Researcher: The target is an HTH tetR-type domain-containing protein from Actinomycetes: MLNPRATNDDLTAKARIRNAAMDLFAQYGESRVSLRAIAAEAGVTLGLVQHHFKTKAGLRDAVDQLVGEYFYQAVHSIPGSGTPAEVASARDEAVREMLRENPAVVNYLRRALLEPEPAQSQFLERLVELVRSEVVSLREAGLASTRRRESTQVIAILVRQLGELLLAPLIDAVWDRVAAPGDSAKPHLSITIED

The starting nanobody, numbered sequentially along its chain, is: QGQLVESGGGLVQPGGSLRLSCADAGDNFSYHSMAWYRQAPGKERELVARISPFGSTNYADFVKGRFTISRDNAKSTLYLQMNSLKPEDTAMYYCARSVSPFYYPNYYHWGQGTRVTVSA

The predicted pose of the binder on its target:
Amino acid sequence: MLNPRATNDDLTAKARIRNAAMDLFAQYGESRVSLRAIAAEAGVTLGLVQHHFKTKAGLRDAVDQLVGEYFYQAVHSIPGSGTPAEVASARDEAVREMLRENPAVVNYLRRALLEPEPAQSQFLERLVELVRSEVVSLREAGLASTRRRESTQVIAILVRQLGELLLAPLIDAVWDRVAAPGDSAKPHLSITIED
Amino acid sequence: QGQLVESGGGLVQPGGSLRLSCADAGDNFSYHSMAWYRQAPGKERELVARISPFGSTNYADFVKGRFTISRDNAKSTLYLQMNSLKPEDTAMYYCARSVSPFYYPNYYHWGQGTRVTVSA
């Protein structure tokens, strides 16, 4: 007897549903997207969506986990050796490259962070705690400075990554309109968070 | 200062099952990757299974569907369900927790291990 694992249809369908949800949530926002629309986009029945994820909240949780996995895999592809600054720089570049390759992730993040009430979103809470855990772990290991407040370090990490994500398209668009023929390089965004 | 305590090892016959547990006394269990490694006498420590903070799992090829890694973040506990055990699975099994969620994902804090013996 063959292995009684889930059928290929189930495995493929579950991934198609989750990917369709991420794309539609990114494009329209969660409130404008029904499970029926997700089922149609994924090429499956509504019943199969409900079989795998139960509710739209359950499917959103799966999309949030998928987004987190994109970040996790990007960071795990890079050896973590060197000074804290070198490690932070390598991680930032790996994340930047992952985002460049995955516009749906970028669009999903923009909408999740720009929701009218982001404090009610479990996504922001989870993201903050993940970054706090990283900061705490690095400080305990002697790999990050303890000179700054922990809260400021958490905000600095979040704002550096997310600020570039949110503002880079604006910089590009403005550069295209204002660069003079003699200008050689587009300005580089640098974000500093002070106590 | 996480402290990892494995349990659930023992002597079992071929084809039997065991469930290993690893209690993590450290903070922020739910945000770290966790893994099971094993080391047989005279061999190098090798990955058995890994689980990301987001629930994604990865298994060594030799597992071939026999083992299942899982985590209970509310109890700060990592599990390994081992079915269809073979004599080749005899080893010391170690719980591993990543040093940090992102910057040093391949560096681990280690438990003391729990022994699994599979023999007729």

Modeller: All structures and binding outcomes here are computational estimates, and none has been measured.

Researcher: What do S52K and S56R do in the binder's CDR2?

Modeller: S52 hydrogen-bonds to target E69 and rests against target Y72, while S56 grazes E69. The mutant is a far poorer predicted binder, with no reliable pose. Positive charges might suit E69, but these long side chains may not fit. The starting design remains our template.

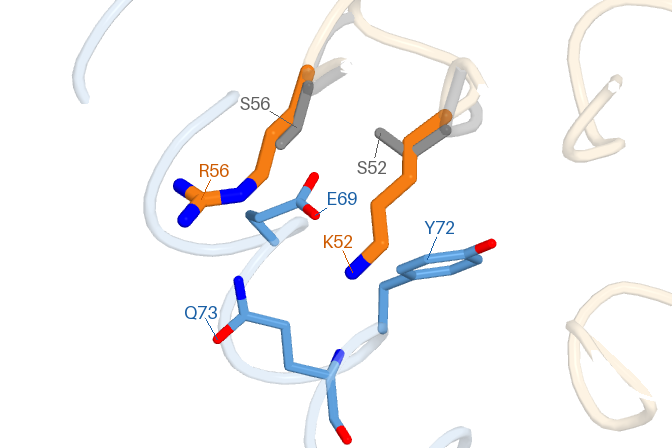
S52K and S56R overlaid on the template's pose, with old side chains gray, new ones orange, and target E69, Y72 and Q73 blue. These views use one predicted model apiece and draw its polar contacts as dashes; only those that persist from model to model count as bonds in the text.

Researcher: What about F54V with P101L?

Modeller: F54 lies against target G68, E69 and Y72, and P101 in CDR3 against S133 and E134. The pair is predicted to be strongly deleterious. No convincing complex emerges, possibly because valine covers less helix surface or losing proline loosens CDR3.

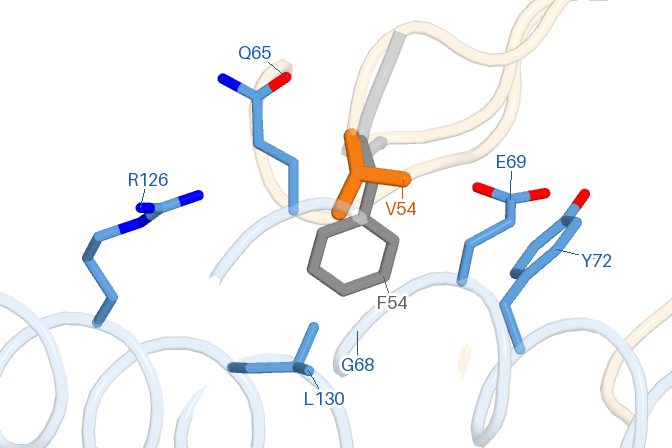
F54V overlaid on the template's pose, near target G68, E69 and Y72.

Researcher: And Y31K, in CDR1?

Modeller: Y31 sits against target L130 and S133. This mutant is a far better predicted binder and becomes the template. K31 only brushes target E129 and S133. Elsewhere, binder N106 gains contact with G80, while F54 loses Y72 and F102 loses V75. A positive charge near E129 may help, though such light contacts hardly explain so large a gain.

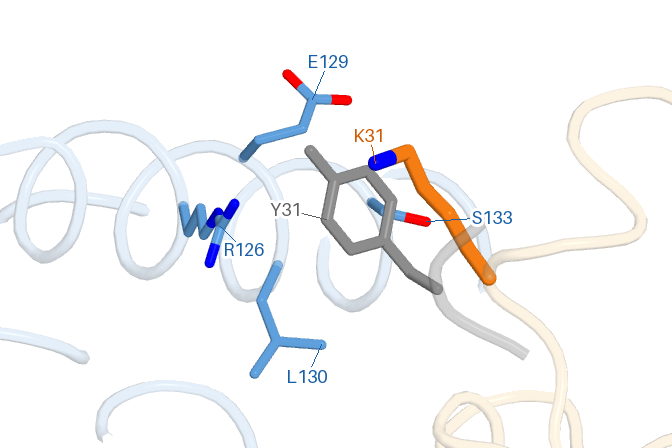
Y31K beside target E129, L130 and S133.

Researcher: How does F102Y fare in CDR3?

Modeller: F102 nestles among target F71, Y72, L130 and E134, with a backbone hydrogen bond to E134. The mutation is predicted to be strongly deleterious. Tyrosine touches V75, R91 and E134, and the backbone bond disappears. Its hydroxyl probably suits this largely hydrophobic site badly, displacing the ring.

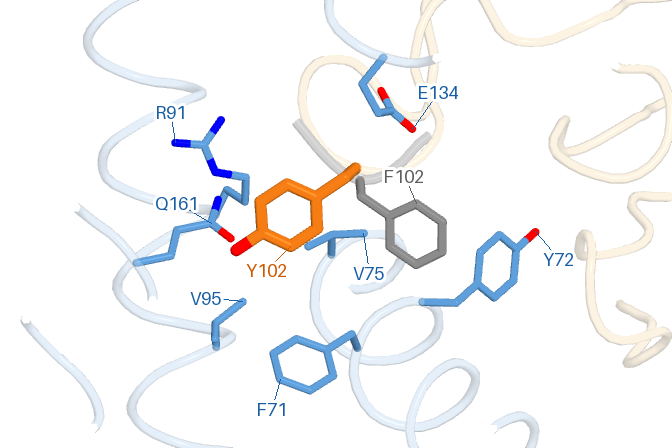
F102Y among target F71, Y72, V75, R91 and E134.

Researcher: What happens with K31L and N58E?

Modeller: K31 lies near target E129 and S133, and N58 in CDR2 hydrogen-bonds to Q73. The result is a much poorer predicted binder. L31 skims E129, L130 and S133, and E58 makes no lasting contact. Binder F54 and P101 gain packing, but F102 and N106 lose some, and S33 loses its hydrogen bond to Y72. Both mutations make the binder more negative, which may be unwelcome near the target's glutamates.

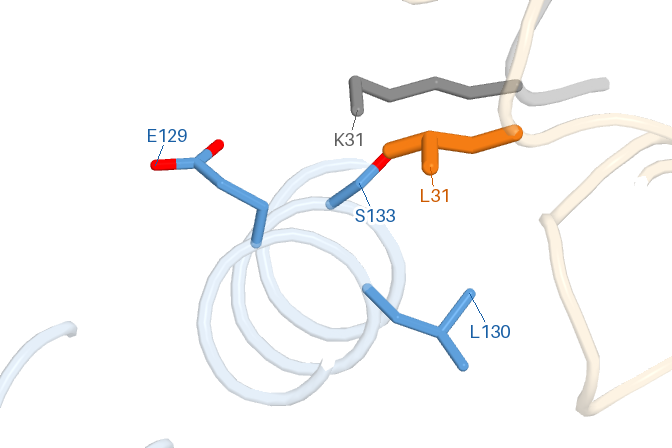
K31L beside target E129, L130 and S133.

Researcher: And K31L with N58D?

Modeller: Starting from those same contacts, this pair is also predicted to be strongly deleterious. L31 grazes target S133, and D58 finds no steady partner. Binder F54 gains contact with Y72, while S33 again loses its bond there. The shorter acid seems no substitute for the amide either, though K31L may share the blame.

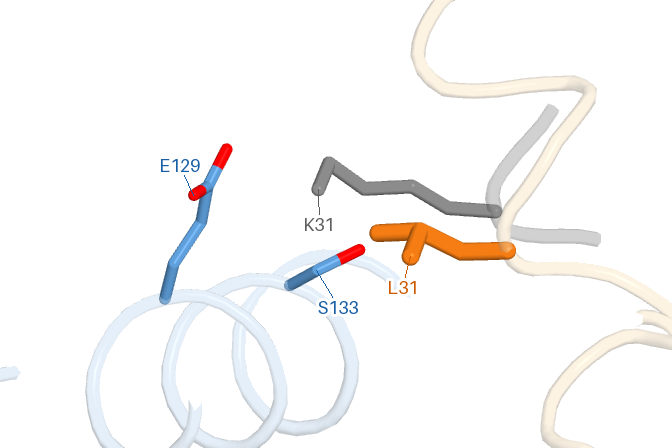
K31L near target E129 and S133.

Researcher: What about S100R and Y103W in CDR3?

Modeller: S100 hydrogen-bonds to target E134 and touches L138. Y103 leans on R91 and L138, its backbone bonding to R91 and E134. The mutant is a far poorer predicted binder and cannot be placed confidently. Enlarging both residues may crowd the bonds around E134.

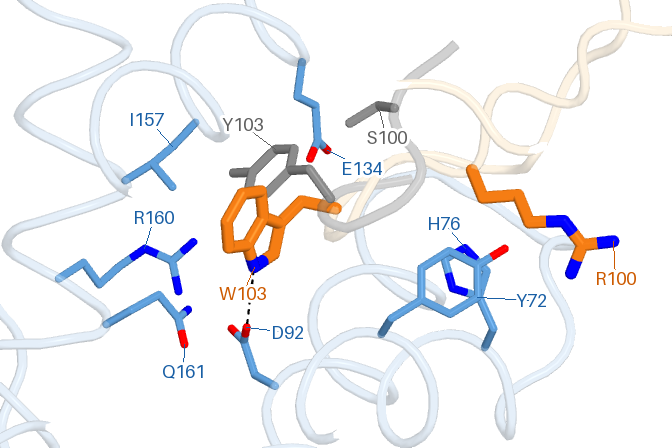
Y103W and S100R with target Y72, E134, I157 and Q161.

Researcher: How do S33L and N106F do together?

Modeller: S33 in CDR1 touches and hydrogen-bonds to target Y72. N106 in CDR3 bonds to the backbone of target P79 and touches G80. The pair is predicted to be deleterious. L33 contacts Y72 and H76, and F106 lies along I78, P79 and G80. Both trade a hydrogen bond for packing, and either trade could be the costly one.

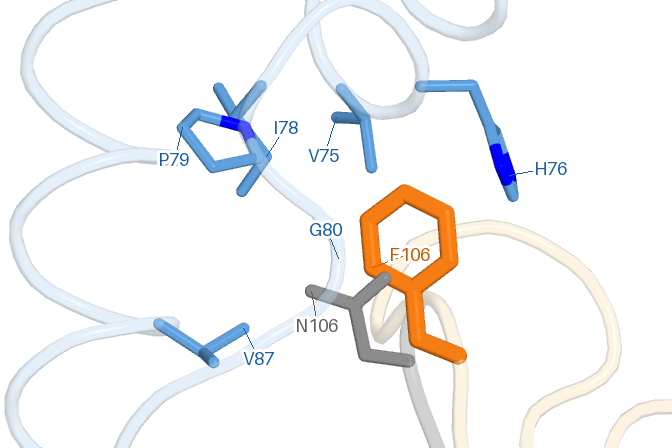
N106F beside target I78, P79 and G80.

Researcher: Suppose S33L comes with F102Y?

Modeller: S33 bonds to target Y72, which F102 also touches, along with F71, L130 and E134. This is a much poorer predicted binder, lacking a dependable pose. F102Y alone is already unfavorable, so leucine's share is unclear.

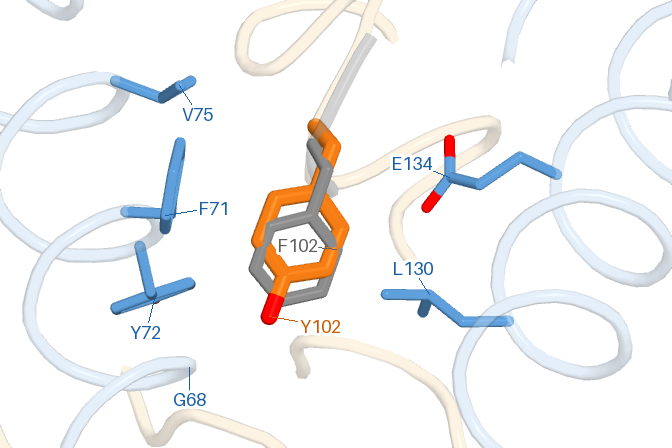
F102Y with target F71, Y72, L130 and E134.

Researcher: What do V99T and Y107G do in CDR3?

Modeller: V99 lightly touches target S137, L138 and A141, and Y107 rests on L143. The combination is predicted to be strongly deleterious, and its placement is uncertain. Glycine removes a ring and threonine adds polarity, plausibly weakening the cover over these leucines.

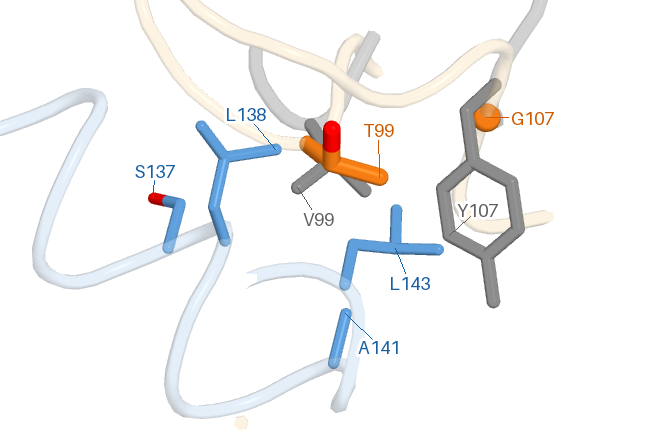
Y107G and V99T overlaid on the template's pose, near target S137, L138, A141 and L143.

Researcher: And N58D by itself?

Modeller: N58 supplies a hydrogen bond to target Q73. The mutant is a far poorer predicted binder, with no trustworthy pose, so N58D does harm even without K31L. Aspartate is similar in size, which points to the lost hydrogen-bond donor or the added charge.

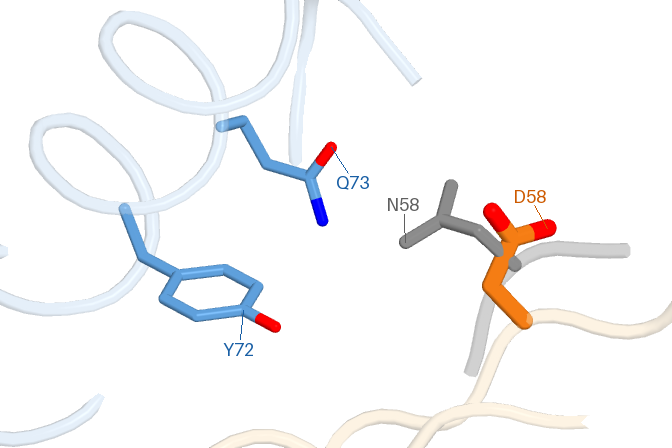
N58D near target Y72 and Q73.

Researcher: What about S33R with S56T?

Modeller: S33 hydrogen-bonds to target Y72, and in this template S56 bonds to E69 and Q73. These mutations are predicted to be strongly deleterious. No clear binding arrangement appears, perhaps because arginine's length or threonine's branching disrupts those close polar contacts.

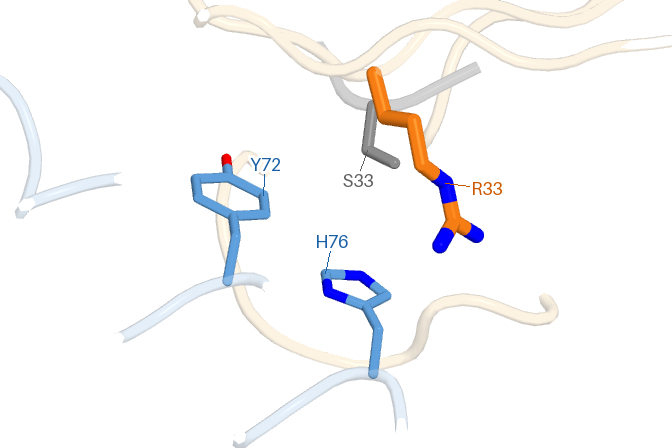
S33R beside target Y72 and H76.

Researcher: And F102E with N106V?

Modeller: F102 occupies the site lined by target F71, Y72, L130 and E134, while N106 holds the loop at P79 and G80. The mutant is a much poorer predicted binder without a settled pose. A carboxylate among hydrophobic residues and beside E134 is probably costly, and valine's side chain cannot bond to P79.

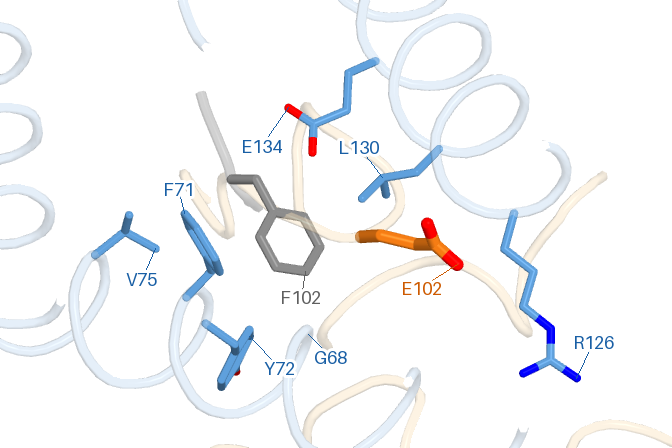
F102E overlaid on the template's pose, among target F71, Y72, L130 and E134.

Researcher: How about F54H and Y104I?

Modeller: F54 covers target Q65, G68 and E69, and Y104 in CDR3 touches L138. The pair is predicted to be strongly deleterious, leaving the Y31K mutant as the template. The pose is unreliable, but either smaller side chain may give up useful packing surface.

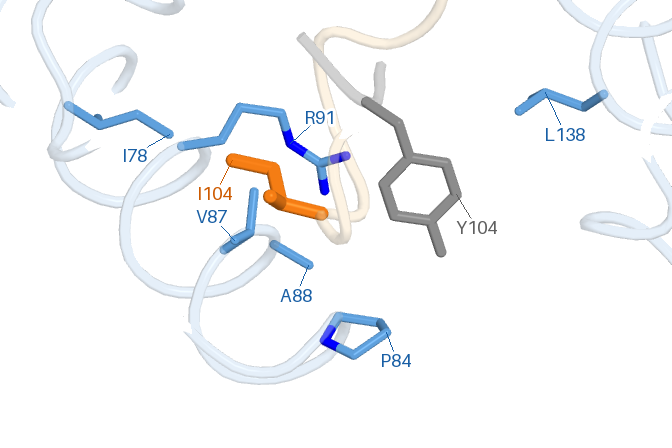
Y104I overlaid on the template's pose, near target P84, V87 and L138.

Researcher: What comes of S52G with Y103I?

Modeller: S52 bonds to target E69 and touches Y72, and Y103's ring meets R91 and L138. This is a better predicted binder and becomes the template. G52 only grazes Y72, but I103 keeps the backbone bonds to R91 and E134 while contacting E134, L138 and I157. Binder P101 also reaches Y72. Isoleucine may fit the aliphatic patch better, although neither mutation is seen alone.

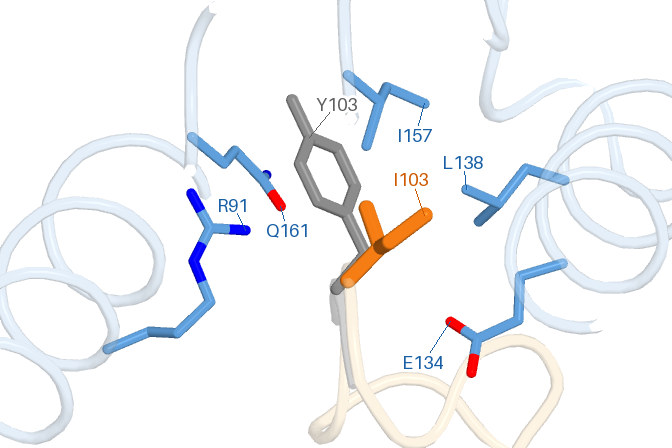
Y103I among target R91, E134, L138 and I157.

Researcher: And G52S with N106F?

Modeller: G52 has only that faint contact with target Y72, while N106 bonds to the P79 backbone and touches G80 and V87. The pair is predicted to be beneficial and is carried forward. S52 regains its E69 bond and Y72 packing, and F106 lies against H76, I78 and G80. Binder R50 gains contact with Y72, and N58 bonds to Q73. Both the restored serine and the new ring may contribute. The result also hints that S33L is the liability in its pairing with N106F.

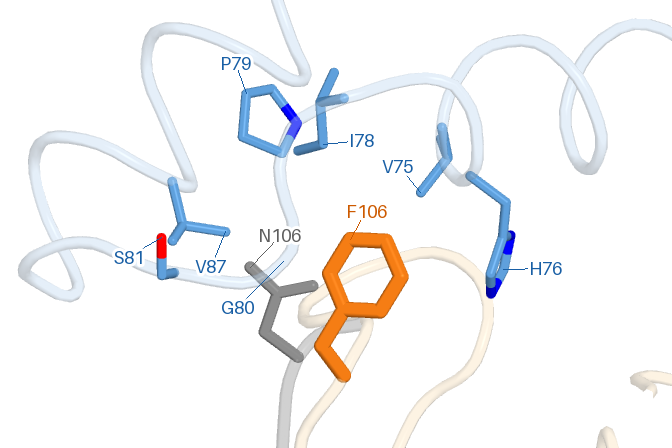
N106F beside target H76, I78 and G80.

Researcher: Which design ranks highest overall?

Modeller: That one, carrying Y31K, Y103I and N106F. It is a far better predicted binder than the start, with a confidently modelled interface: QGQLVESGGGLVQPGGSLRLSCADAGDNFSKHSMAWYRQAPGKERELVARISPFGSTNYADFVKGRFTISRDNAKSTLYLQMNSLKPEDTAMYYCARSVSPFIYPFYYHWGQGTRVTVSA

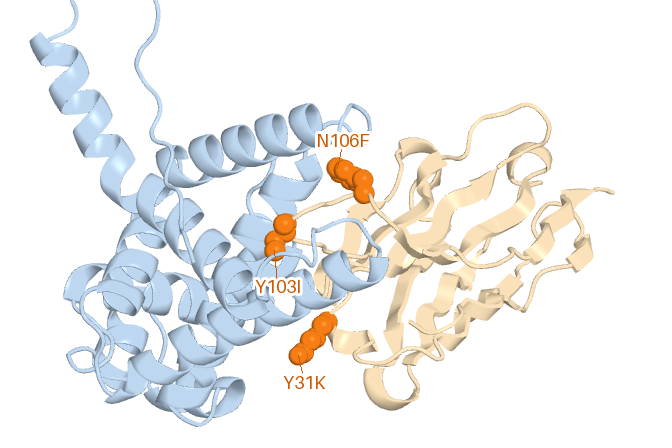
The final complex, with the target pale blue, the binder pale orange and side chains that differ from the start as orange spheres.

Researcher: So what does this target want from a binder?

Modeller: The predictions favor a largely hydrophobic CDR3 anchored to target E134 by hydrogen bonds from S100 and the backbones of residues 102 and 103. Phenylalanine suits position 102, against target F71, Y72 and L130. The best design also sets I103 against L138 and I157, Y104 and Y107 against L143, and F106 against H76, I78 and G80.

Along the target helix bearing E69, Y72 and Q73, they favor small, neutral hydrogen-bonding residues at binder positions 33, 52, 56 and 58, with F54 packing alongside. Lysine is preferred at 31, where it forms a salt bridge with target E129 in the final model.

The clearest things to avoid are tyrosine at 102 and an acid at 58. Larger side chains at 33, 52, 56 and 100, or smaller ones at 54, 104 and 107, also look unfavorable, though that evidence comes only from paired mutations.